# Nanobody Substitutions Against the CNT-1 PH Domain

The target was the PH domain of cnt-1, the Arf-GAP with ANK repeat and PH domain-containing protein from *Caenorhabditis elegans*.

Target sequence: DVMMEGYLYKRSSNAFKTWNRRWFQIKDKQLLYSHRSTDLEPATIMEENLRICLVRPAPSNIDRIGCFELVTPTRIHLLQADSESLCQDWMRALQRTIL

Starting nanobody sequence: QVQLQESGGGTVQPGGSLKLSCSAAPEDYKKLKQAGWFRQAPGQEREFVAGIFLSGGATYYADSVKGRFTISRDNAMNAVYLQMNSVKAEDTAVYYCAAASEVGPLTREESYAYWGQGTQVTVSS

Every structure and every binding outcome below was computed, not measured.

## 1. Gly56 to Arg with Thr107 to Val

For the variant carrying Gly56 to Arg and Thr107 to Val, binding to the target probably improved, and it became the template for the next round. Residues are numbered sequentially along each chain. Position 56 lies in the binder's CDR2, where glycine had made no steady contact. The new arginine side chain hydrogen-bonded to the backbone of the target's Ile98 and lay against that residue. In CDR3, residue 107 kept its backbone-to-backbone hydrogen bond with the target's Pro73, while valine added contact with Thr74. Binder Val103 lost its contact with target Val71. The likely reason for the gain is that both new side chains reached target surface that the old ones had left uncovered, though the pair was not separated.

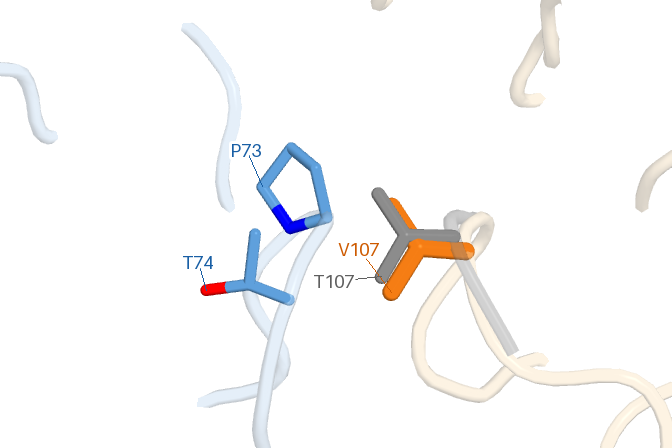
Close-up of Thr107 to Val beside the target's Pro73 and Thr74, with the old side chain in gray, the new one in orange and the target's residues in blue. The close-ups each come from a single predicted structure, whose polar contacts are dashed; the description keeps to bonds found in a majority of the models.

## 2. Arg56 to Tyr with Pro105 to Phe

When Arg56 to Tyr and Pro105 to Phe were put into the binder, predicted affinity for the target fell sharply, and the template stood. In the template, Arg56 held the backbone of target Ile98, and Pro105 in CDR3 sat against target residues Thr74, Arg75 and Ile76. The variant's model gave no dependable arrangement, so its new contacts cannot be read. One plausible reason is size: phenylalanine is much bulkier than the proline it replaced. The tyrosine, which lacks arginine's charge, may have contributed as well.

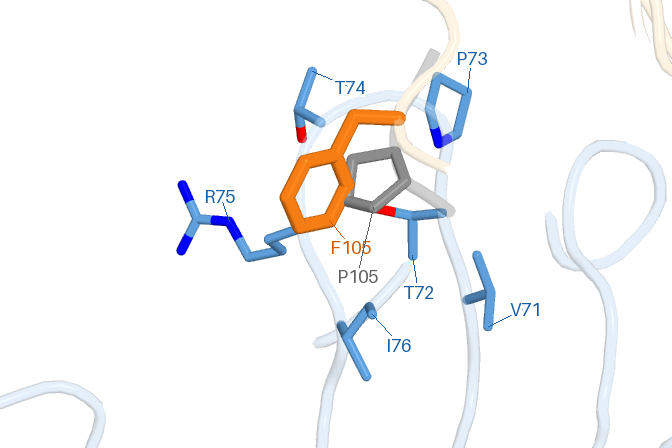
Close-up of Pro105 to Phe near the target's Thr74, Arg75 and Ile76.

## 3. Phe53 to His with Val107 to Pro

It was the pairing of Phe53 to His with Val107 to Pro whose consequences were computed here: binding was predicted to worsen greatly, and the template was kept. Phe53, in CDR2, had rested against the target's Leu54 and Pro73. Val107 had joined its backbone to that of Pro73 and touched Thr74. No trustworthy placement emerged for the variant, so the cause can only be inferred. Proline at 107 has less capacity for backbone hydrogen bonding than valine, which may have cost the link to Pro73, but histidine's part remains unknown.

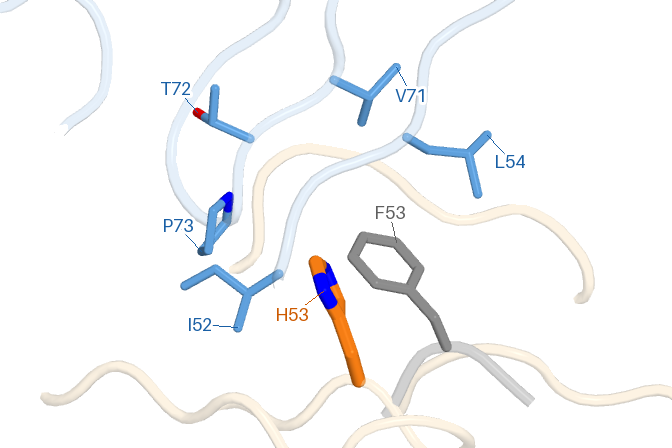
Close-up of Phe53 to His near the target's Leu54 and Pro73.

## 4. Tyr60 to Glu with Leu106 to Asn

The predicted outcome of Tyr60 to Glu and Leu106 to Asn for engagement of the target was a large loss, and the template carried over unchanged. Tyr60, at the end of CDR2, had covered the target's Pro73 and Thr74. Leu106, in CDR3, had lain against Pro73 and shared a backbone-to-backbone hydrogen bond with it. The model of the variant was too uncertain to show what replaced these contacts. Both substitutions put polar or charged groups where an aromatic ring and a greasy side chain had met proline, a probable mismatch.

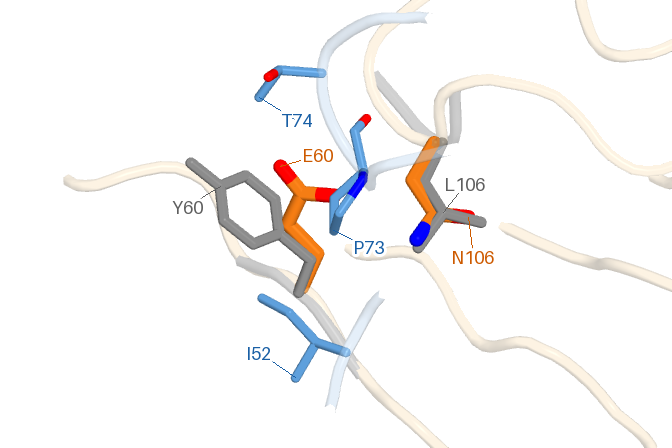
Close-up of Tyr60 to Glu and Leu106 to Asn near the target's Ile52, Pro73 and Thr74, with the variant laid onto the template's pose.

## 5. Tyr60 to Asp with Pro105 to Ile

For Tyr60 to Asp with Pro105 to Ile, binding to the target was predicted to be far lower, and the substitutions were dropped. The template's Tyr60 rested on target Pro73 and Thr74, while its Pro105 met Thr74, Arg75 and Ile76. Again the modelled complex was not reliable enough to describe new contacts. Aspartate is small and charged, so it probably could not replace the broad tyrosine ring. Isoleucine is larger than proline and may have fitted poorly, but this pair does not say which change did more harm.

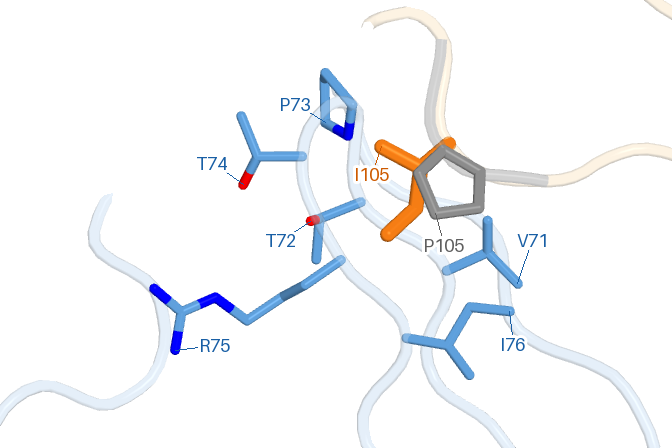
Close-up of Pro105 to Ile near the target's Thr74, Arg75 and Ile76, with the variant laid onto the template's pose.

## 6. Arg56 to Lys with Gly104 to Met

For the variant with Arg56 to Lys and Gly104 to Met, binding to the target probably persisted about unchanged, so the template was not replaced. Lys56 gave up the side-chain hydrogen bond to the backbone of target Ile98, but still lay against Ile98 and also met Leu54. In CDR3, Gly104 had only grazed Val71 and Thr72, whereas Met104 rested on Ile76. Binder Val103 regained contact with target Val71. Lysine preserved the positive charge at 56, and the new contacts may have offset the lost hydrogen bond.

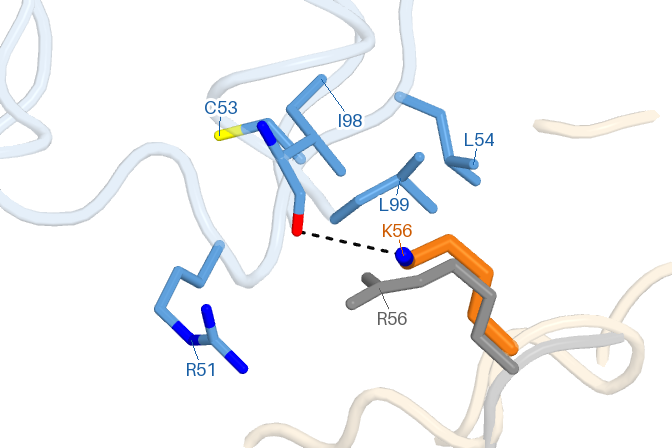
Close-up of Arg56 to Lys near the target's Leu54 and Ile98.

## 7. Phe53 to Arg with Val103 to Asn

When Phe53 to Arg and Val103 to Asn went into the template, predicted affinity for the target rose, and the result became the new template. Both positions ended with fewer target neighbors. Arg53 stayed against target Leu54 but gave up the contact with Pro73 that Phe53 had made. Asn103, in CDR3, also kept its contact with Leu54 and its backbone hydrogen bond to the target's Arg56, but no longer lay against Arg56 as Val103 had. These contacts do not explain the gain, and the two changes were not tested apart.

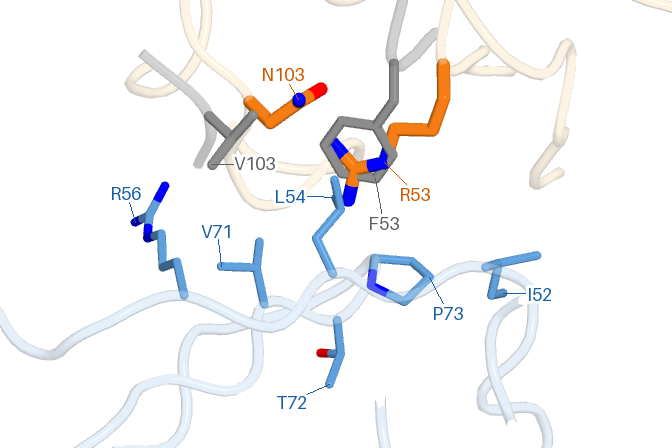
Close-up of Phe53 to Arg and Val103 to Asn near the target's Leu54, Arg56 and Pro73.

## 8. Arg56 to His with Asn103 to Met

It was Arg56 to His together with Asn103 to Met whose effect was computed next: binding was predicted to worsen, and the template remained in place. In this template, the side chain of binder Arg56 hydrogen-bonded to the backbone of target Arg51, and His56 did the same. Met103 likewise retained the contact with target Leu54 and the backbone hydrogen bond to target Arg56. With the main contacts preserved at both positions, the listed interactions do not account for the loss.

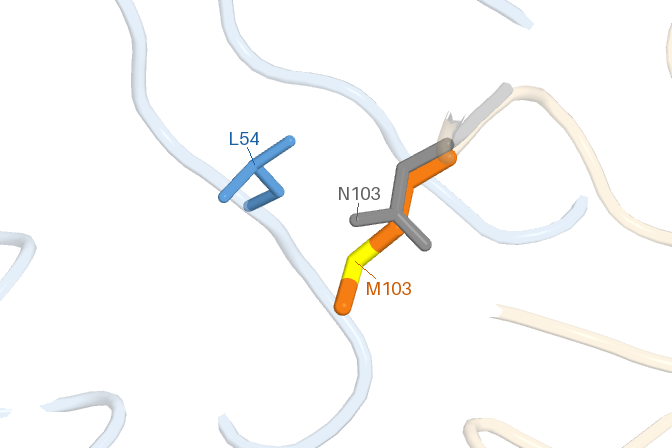
Close-up of Asn103 to Met beside the target's Leu54.

## 9. Gly104 to Arg with Arg108 to Asn

The predicted outcome of Gly104 to Arg and Arg108 to Asn for engagement of the target was a loss, and neither was carried forward. Both positions are in CDR3, at the margin of the contact surface. Gly104 had made slight contact with target Val71 and Thr72; Arg104 kept only the touch on Val71. Residue 108 brushed Thr74 before and after. Such small differences do not explain the result, although a long, charged side chain gained no evident partner at 104.

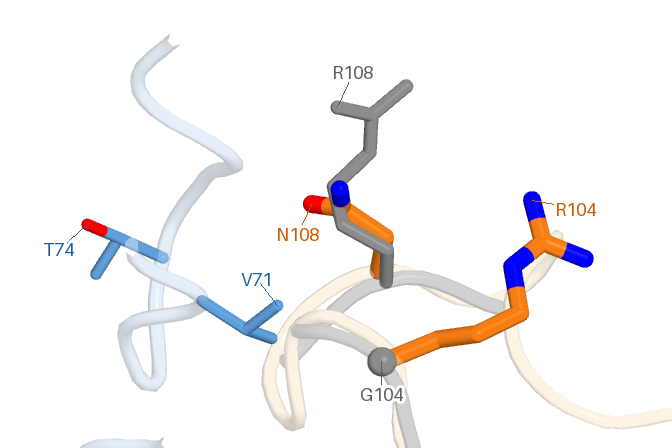
Close-up of Gly104 to Arg and Arg108 to Asn near the target's Val71 and Thr74.

## 10. Pro105 to Leu

For Pro105 to Leu, tested alone, binding to the target was predicted to be much lower, and the template kept its proline. Pro105 had rested against target Thr74, Arg75 and Ile76. With leucine, the binder was modelled in a different pose, and residue 105 instead met Cys53, Val71 and Thr72. Leucine is hydrophobic too, so greasiness alone was evidently not enough. Its larger size may have been incompatible with the original placement. Here, at least, the predicted loss belongs to a single substitution.

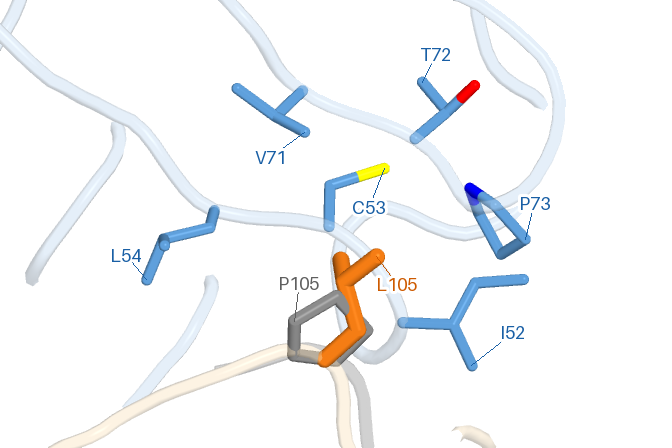
Close-up of Pro105 to Leu near the target's Cys53, Val71 and Thr72, with the old binder laid onto the new pose.

## 11. Ala58 to Leu

For the Ala58 to Leu variant, binding to the target probably improved, and leucine entered the template. Position 58 is in CDR2. Alanine had touched only the target's Ile52, whereas leucine lay against both Ile52 and the neighboring Arg51. Binder Arg53 lost its contact with target Leu54 in the same model. The larger hydrophobic side chain probably more than repaid that loss by covering more of the target's helical surface. No other substitution shared the credit.

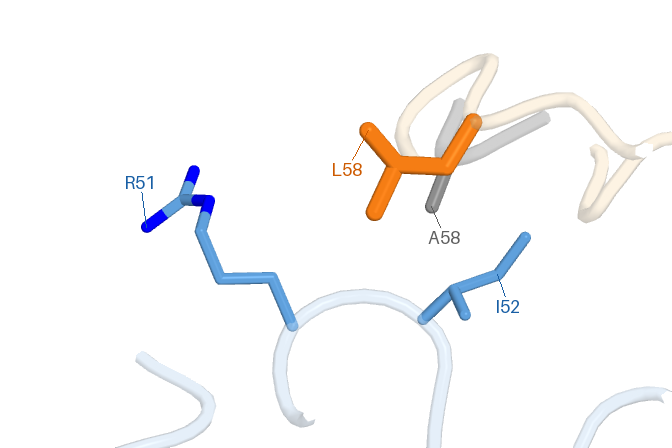
Close-up of Ala58 to Leu beside the target's Arg51 and Ile52.

## 12. Arg53 to Val with Thr59 to Pro

When Arg53 to Val and Thr59 to Pro were introduced, predicted affinity for the target fell, and the template was retained. The side chain of Arg53 had hydrogen-bonded to the backbone of target Ile52; Val53 made no steady contact. Thr59 had only brushed Ile52, and Pro59 lost even that. Elsewhere, Tyr60 gained contact with Ile52 while Leu106 lost it, and binder Arg56 moved away from the like-charged target Arg51. Valine's side chain cannot hydrogen-bond, a likely part of the loss, but proline's share was unresolved.

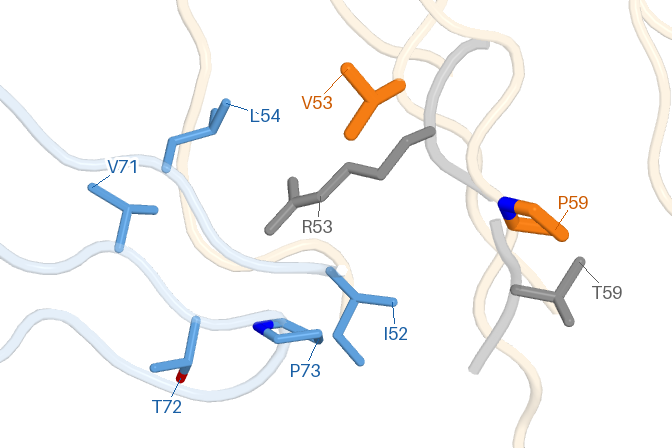
Close-up of Arg53 to Val and Thr59 to Pro near the target's Ile52 and Leu54.

## 13. Thr59 to Pro with Arg108 to Leu

It was Thr59 to Pro, now joined by Arg108 to Leu, whose consequences were computed in this round: binding was predicted to improve, and both changes entered the template. Their own contacts hardly altered. Residue 59 still brushed target Ile52, and residue 108 still brushed Thr74. Binder Arg53, however, regained its contact with target Leu54. That may have helped, but the contacts give no full explanation. Proline at 59 was evidently tolerable in this setting, though its effect was not isolated from that of Leu108.

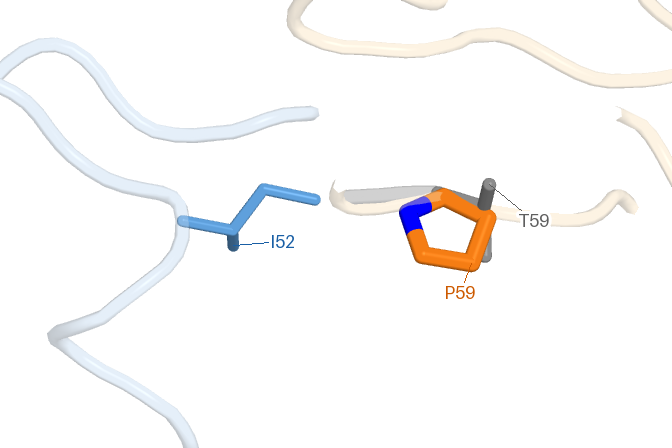
Close-up of Thr59 to Pro beside the target's Ile52.

## 14. Arg53 to Ala with Pro59 to Tyr

The predicted outcome of Arg53 to Ala and Pro59 to Tyr for engagement of the target was a large loss, and the template was unchanged. Arg53 had hydrogen-bonded through its side chain to the backbone of target Ile52 and lain against Leu54. Ala53 made no steady contact, and neither did Tyr59. Binder Arg56 gained a side-chain hydrogen bond to the backbone of target Cys53, but Leu106 came away from Ile52. Alanine is too short and nonpolar to replace arginine's interactions, which probably contributed; tyrosine's effect was not isolated.

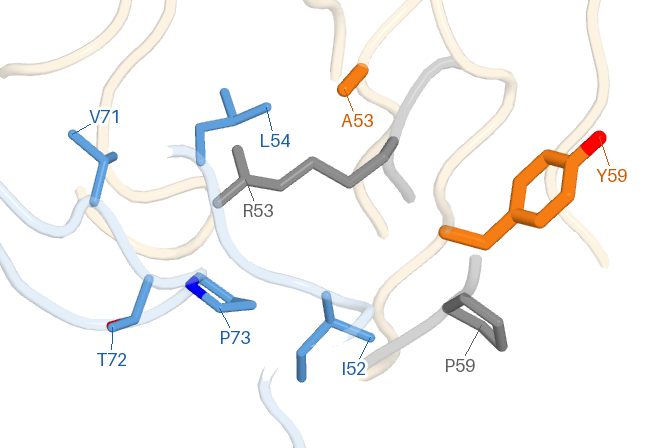
Close-up of Arg53 to Ala and Pro59 to Tyr near the target's Ile52 and Leu54.

## 15. Arg53 to Ala with Asn103 to Asp

For Arg53 to Ala with Asn103 to Asp, binding to the target was predicted to be lower, and the template stayed as it was. Ala53 again lacked the hydrogen bond to Ile52 and the contact with Leu54, and Leu106 again lost its contact with Ile52. Asp103 kept what Asn103 had: contact with target Leu54 and a backbone hydrogen bond to target Arg56. The missing arginine side chain is therefore the more visible explanation, although a cost from aspartate cannot be excluded.

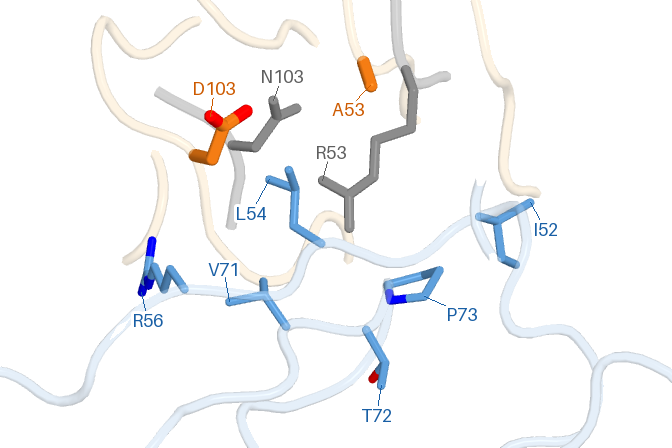
Close-up of Arg53 to Ala and Asn103 to Asp near the target's Ile52, Leu54 and Arg56.

## 16. Tyr60 to Glu with Asn103 to Asp

For the variant with Tyr60 to Glu and Asn103 to Asp, binding to the target probably deteriorated greatly, and the template was preserved. Glu60 still lay against target Pro73 but lost Thr74. Asp103 retained its contacts with Leu54 and Arg56. The damage extended further: Arg53 lost its hydrogen bond to the backbone of Ile52, Arg56 lost its bond to that of Ile98, and Leu106 left Ile52. A charged glutamate probably suits this proline-lined spot less well than tyrosine's ring, but the pair leaves the blame shared.

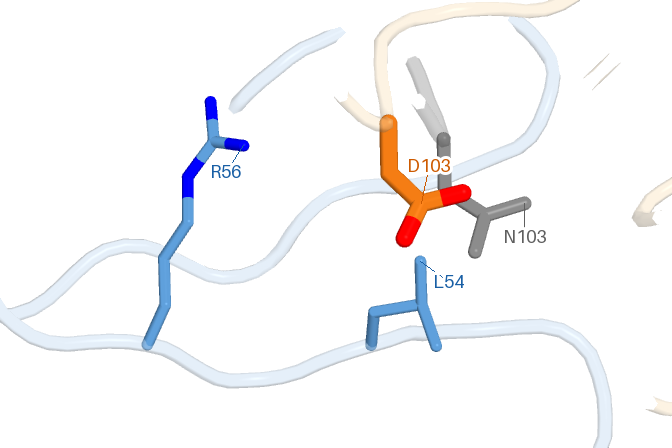
Close-up of Asn103 to Asp near the target's Leu54 and Arg56.

## 17. Tyr60 to His

When Tyr60 to His was put into the binder alone, predicted affinity for the target fell, and tyrosine stayed in the template. His60 kept the contact with target Pro73 but lost the one with Thr74, and binder Arg53 no longer rested against Leu54. Histidine is aromatic, yet its ring is smaller and more polar than tyrosine's side chain. That reduced reach probably explains part of the loss. This single substitution gives the clearest evidence about position 60.

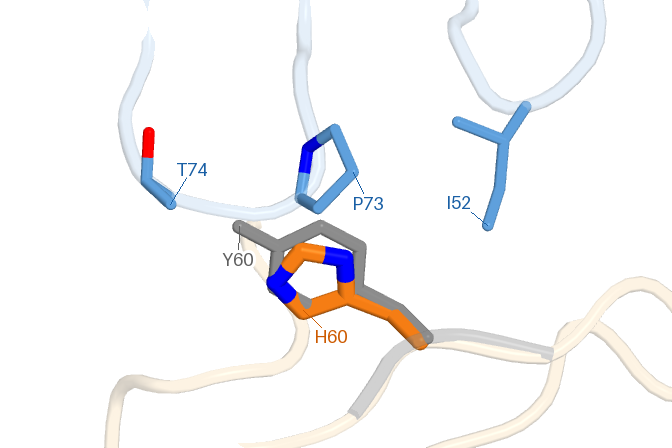
Close-up of Tyr60 to His near the target's Pro73 and Thr74.

## 18. Pro59 to Arg with Leu106 to His

It was Pro59 to Arg with Leu106 to His whose consequences were computed here: binding was predicted to worsen greatly, and the template held its place. Pro59 had only a slight contact with target Ile52. Leu106 was more deeply involved, lying against Ile52 and Pro73 and sharing a backbone-to-backbone hydrogen bond with Pro73. The variant's position on the target could not be modelled with confidence. Replacing hydrophobic leucine with polar histidine is a plausible source of trouble, but arginine at 59 may also have mattered.

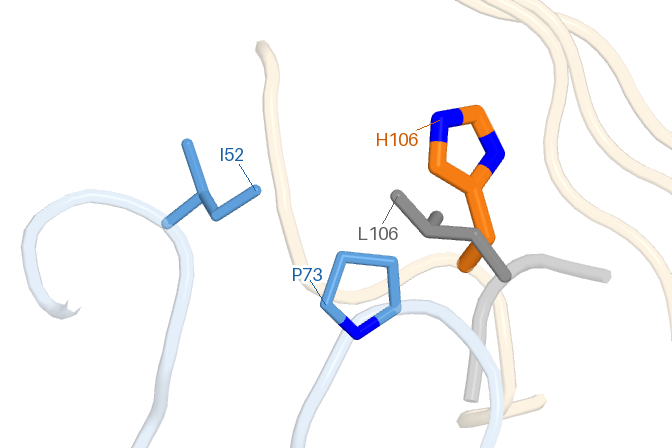
Close-up of Leu106 to His near the target's Ile52 and Pro73.

## 19. Gly104 to Met with Pro105 to Met

The predicted outcome of Gly104 to Met and Pro105 to Met for engagement of the target was a large loss, and the template was not replaced. Met105 kept contact with target Thr74, Arg75 and Ile76, and added Pro73. Met104 only skimmed Arg56 and Val71. Meanwhile, binder Arg53 lost contact with Leu54, and Asn103 lost its backbone hydrogen bond to target Arg56. Two bulky side chains in succession may have disturbed the neighboring loop, outweighing the extra contact.

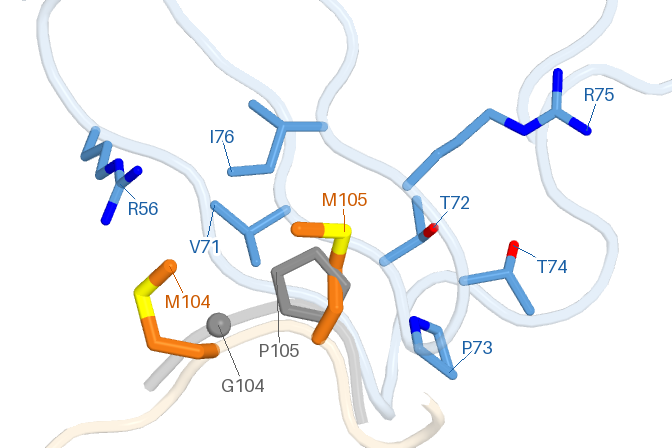
Close-up of Gly104 to Met and Pro105 to Met near the target's Arg56, Pro73, Thr74, Arg75 and Ile76.

## The best design

The template set in round 13 remained the best design overall, with binding predicted to be far better than that of the starting nanobody.

Final nanobody sequence: QVQLQESGGGTVQPGGSLKLSCSAAPEDYKKLKQAGWFRQAPGQEREFVAGIRLSRGLPYYADSVKGRFTISRDNAMNAVYLQMNSVKAEDTAVYYCAAASENGPLVLEESYAYWGQGTQVTVSS

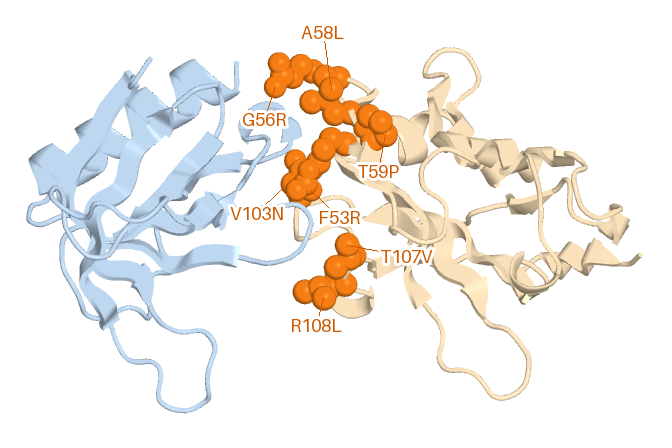
The whole final complex, with the target in pale blue, the binder in pale orange and the side chains that differ from the start shown as orange spheres.

## What this target wants from a binder

The predictions favor a CDR2 that combines long, positively charged side chains with hydrophobic cover. Arginine at 53 reached the backbone of target Ile52, and both valine and alanine there accompanied losses. At 56, arginine reached backbone on the target's helices; lysine held level in a pair, while tyrosine and histidine appeared in losing pairs. Leucine at 58 has the firmest support, having improved the prediction alone. Tyrosine at 60 should stay: histidine alone was worse, and the acidic replacements fell in losing pairs.

In CDR3, the predictions favor proline at 105, where leucine failed alone and phenylalanine, isoleucine and methionine failed in company. Leucine at 106 suits the hydrophobic surface of Ile52 and Pro73; polar replacements there accompanied large losses. Valine at 107 combines a backbone link to Pro73 with contact to Thr74, whereas proline is best avoided. Asparagine at 103 arrived in a winning pair, but its own value is unproven. Glycine at 104 was never bettered, and proline at 59 and leucine at 108 remain supported only as a pair.

The broad lesson is to fit hydrophobic side chains to Ile52 and Pro73, reach exposed backbone with arginine, and avoid acidic groups at 60 or added bulk at 105.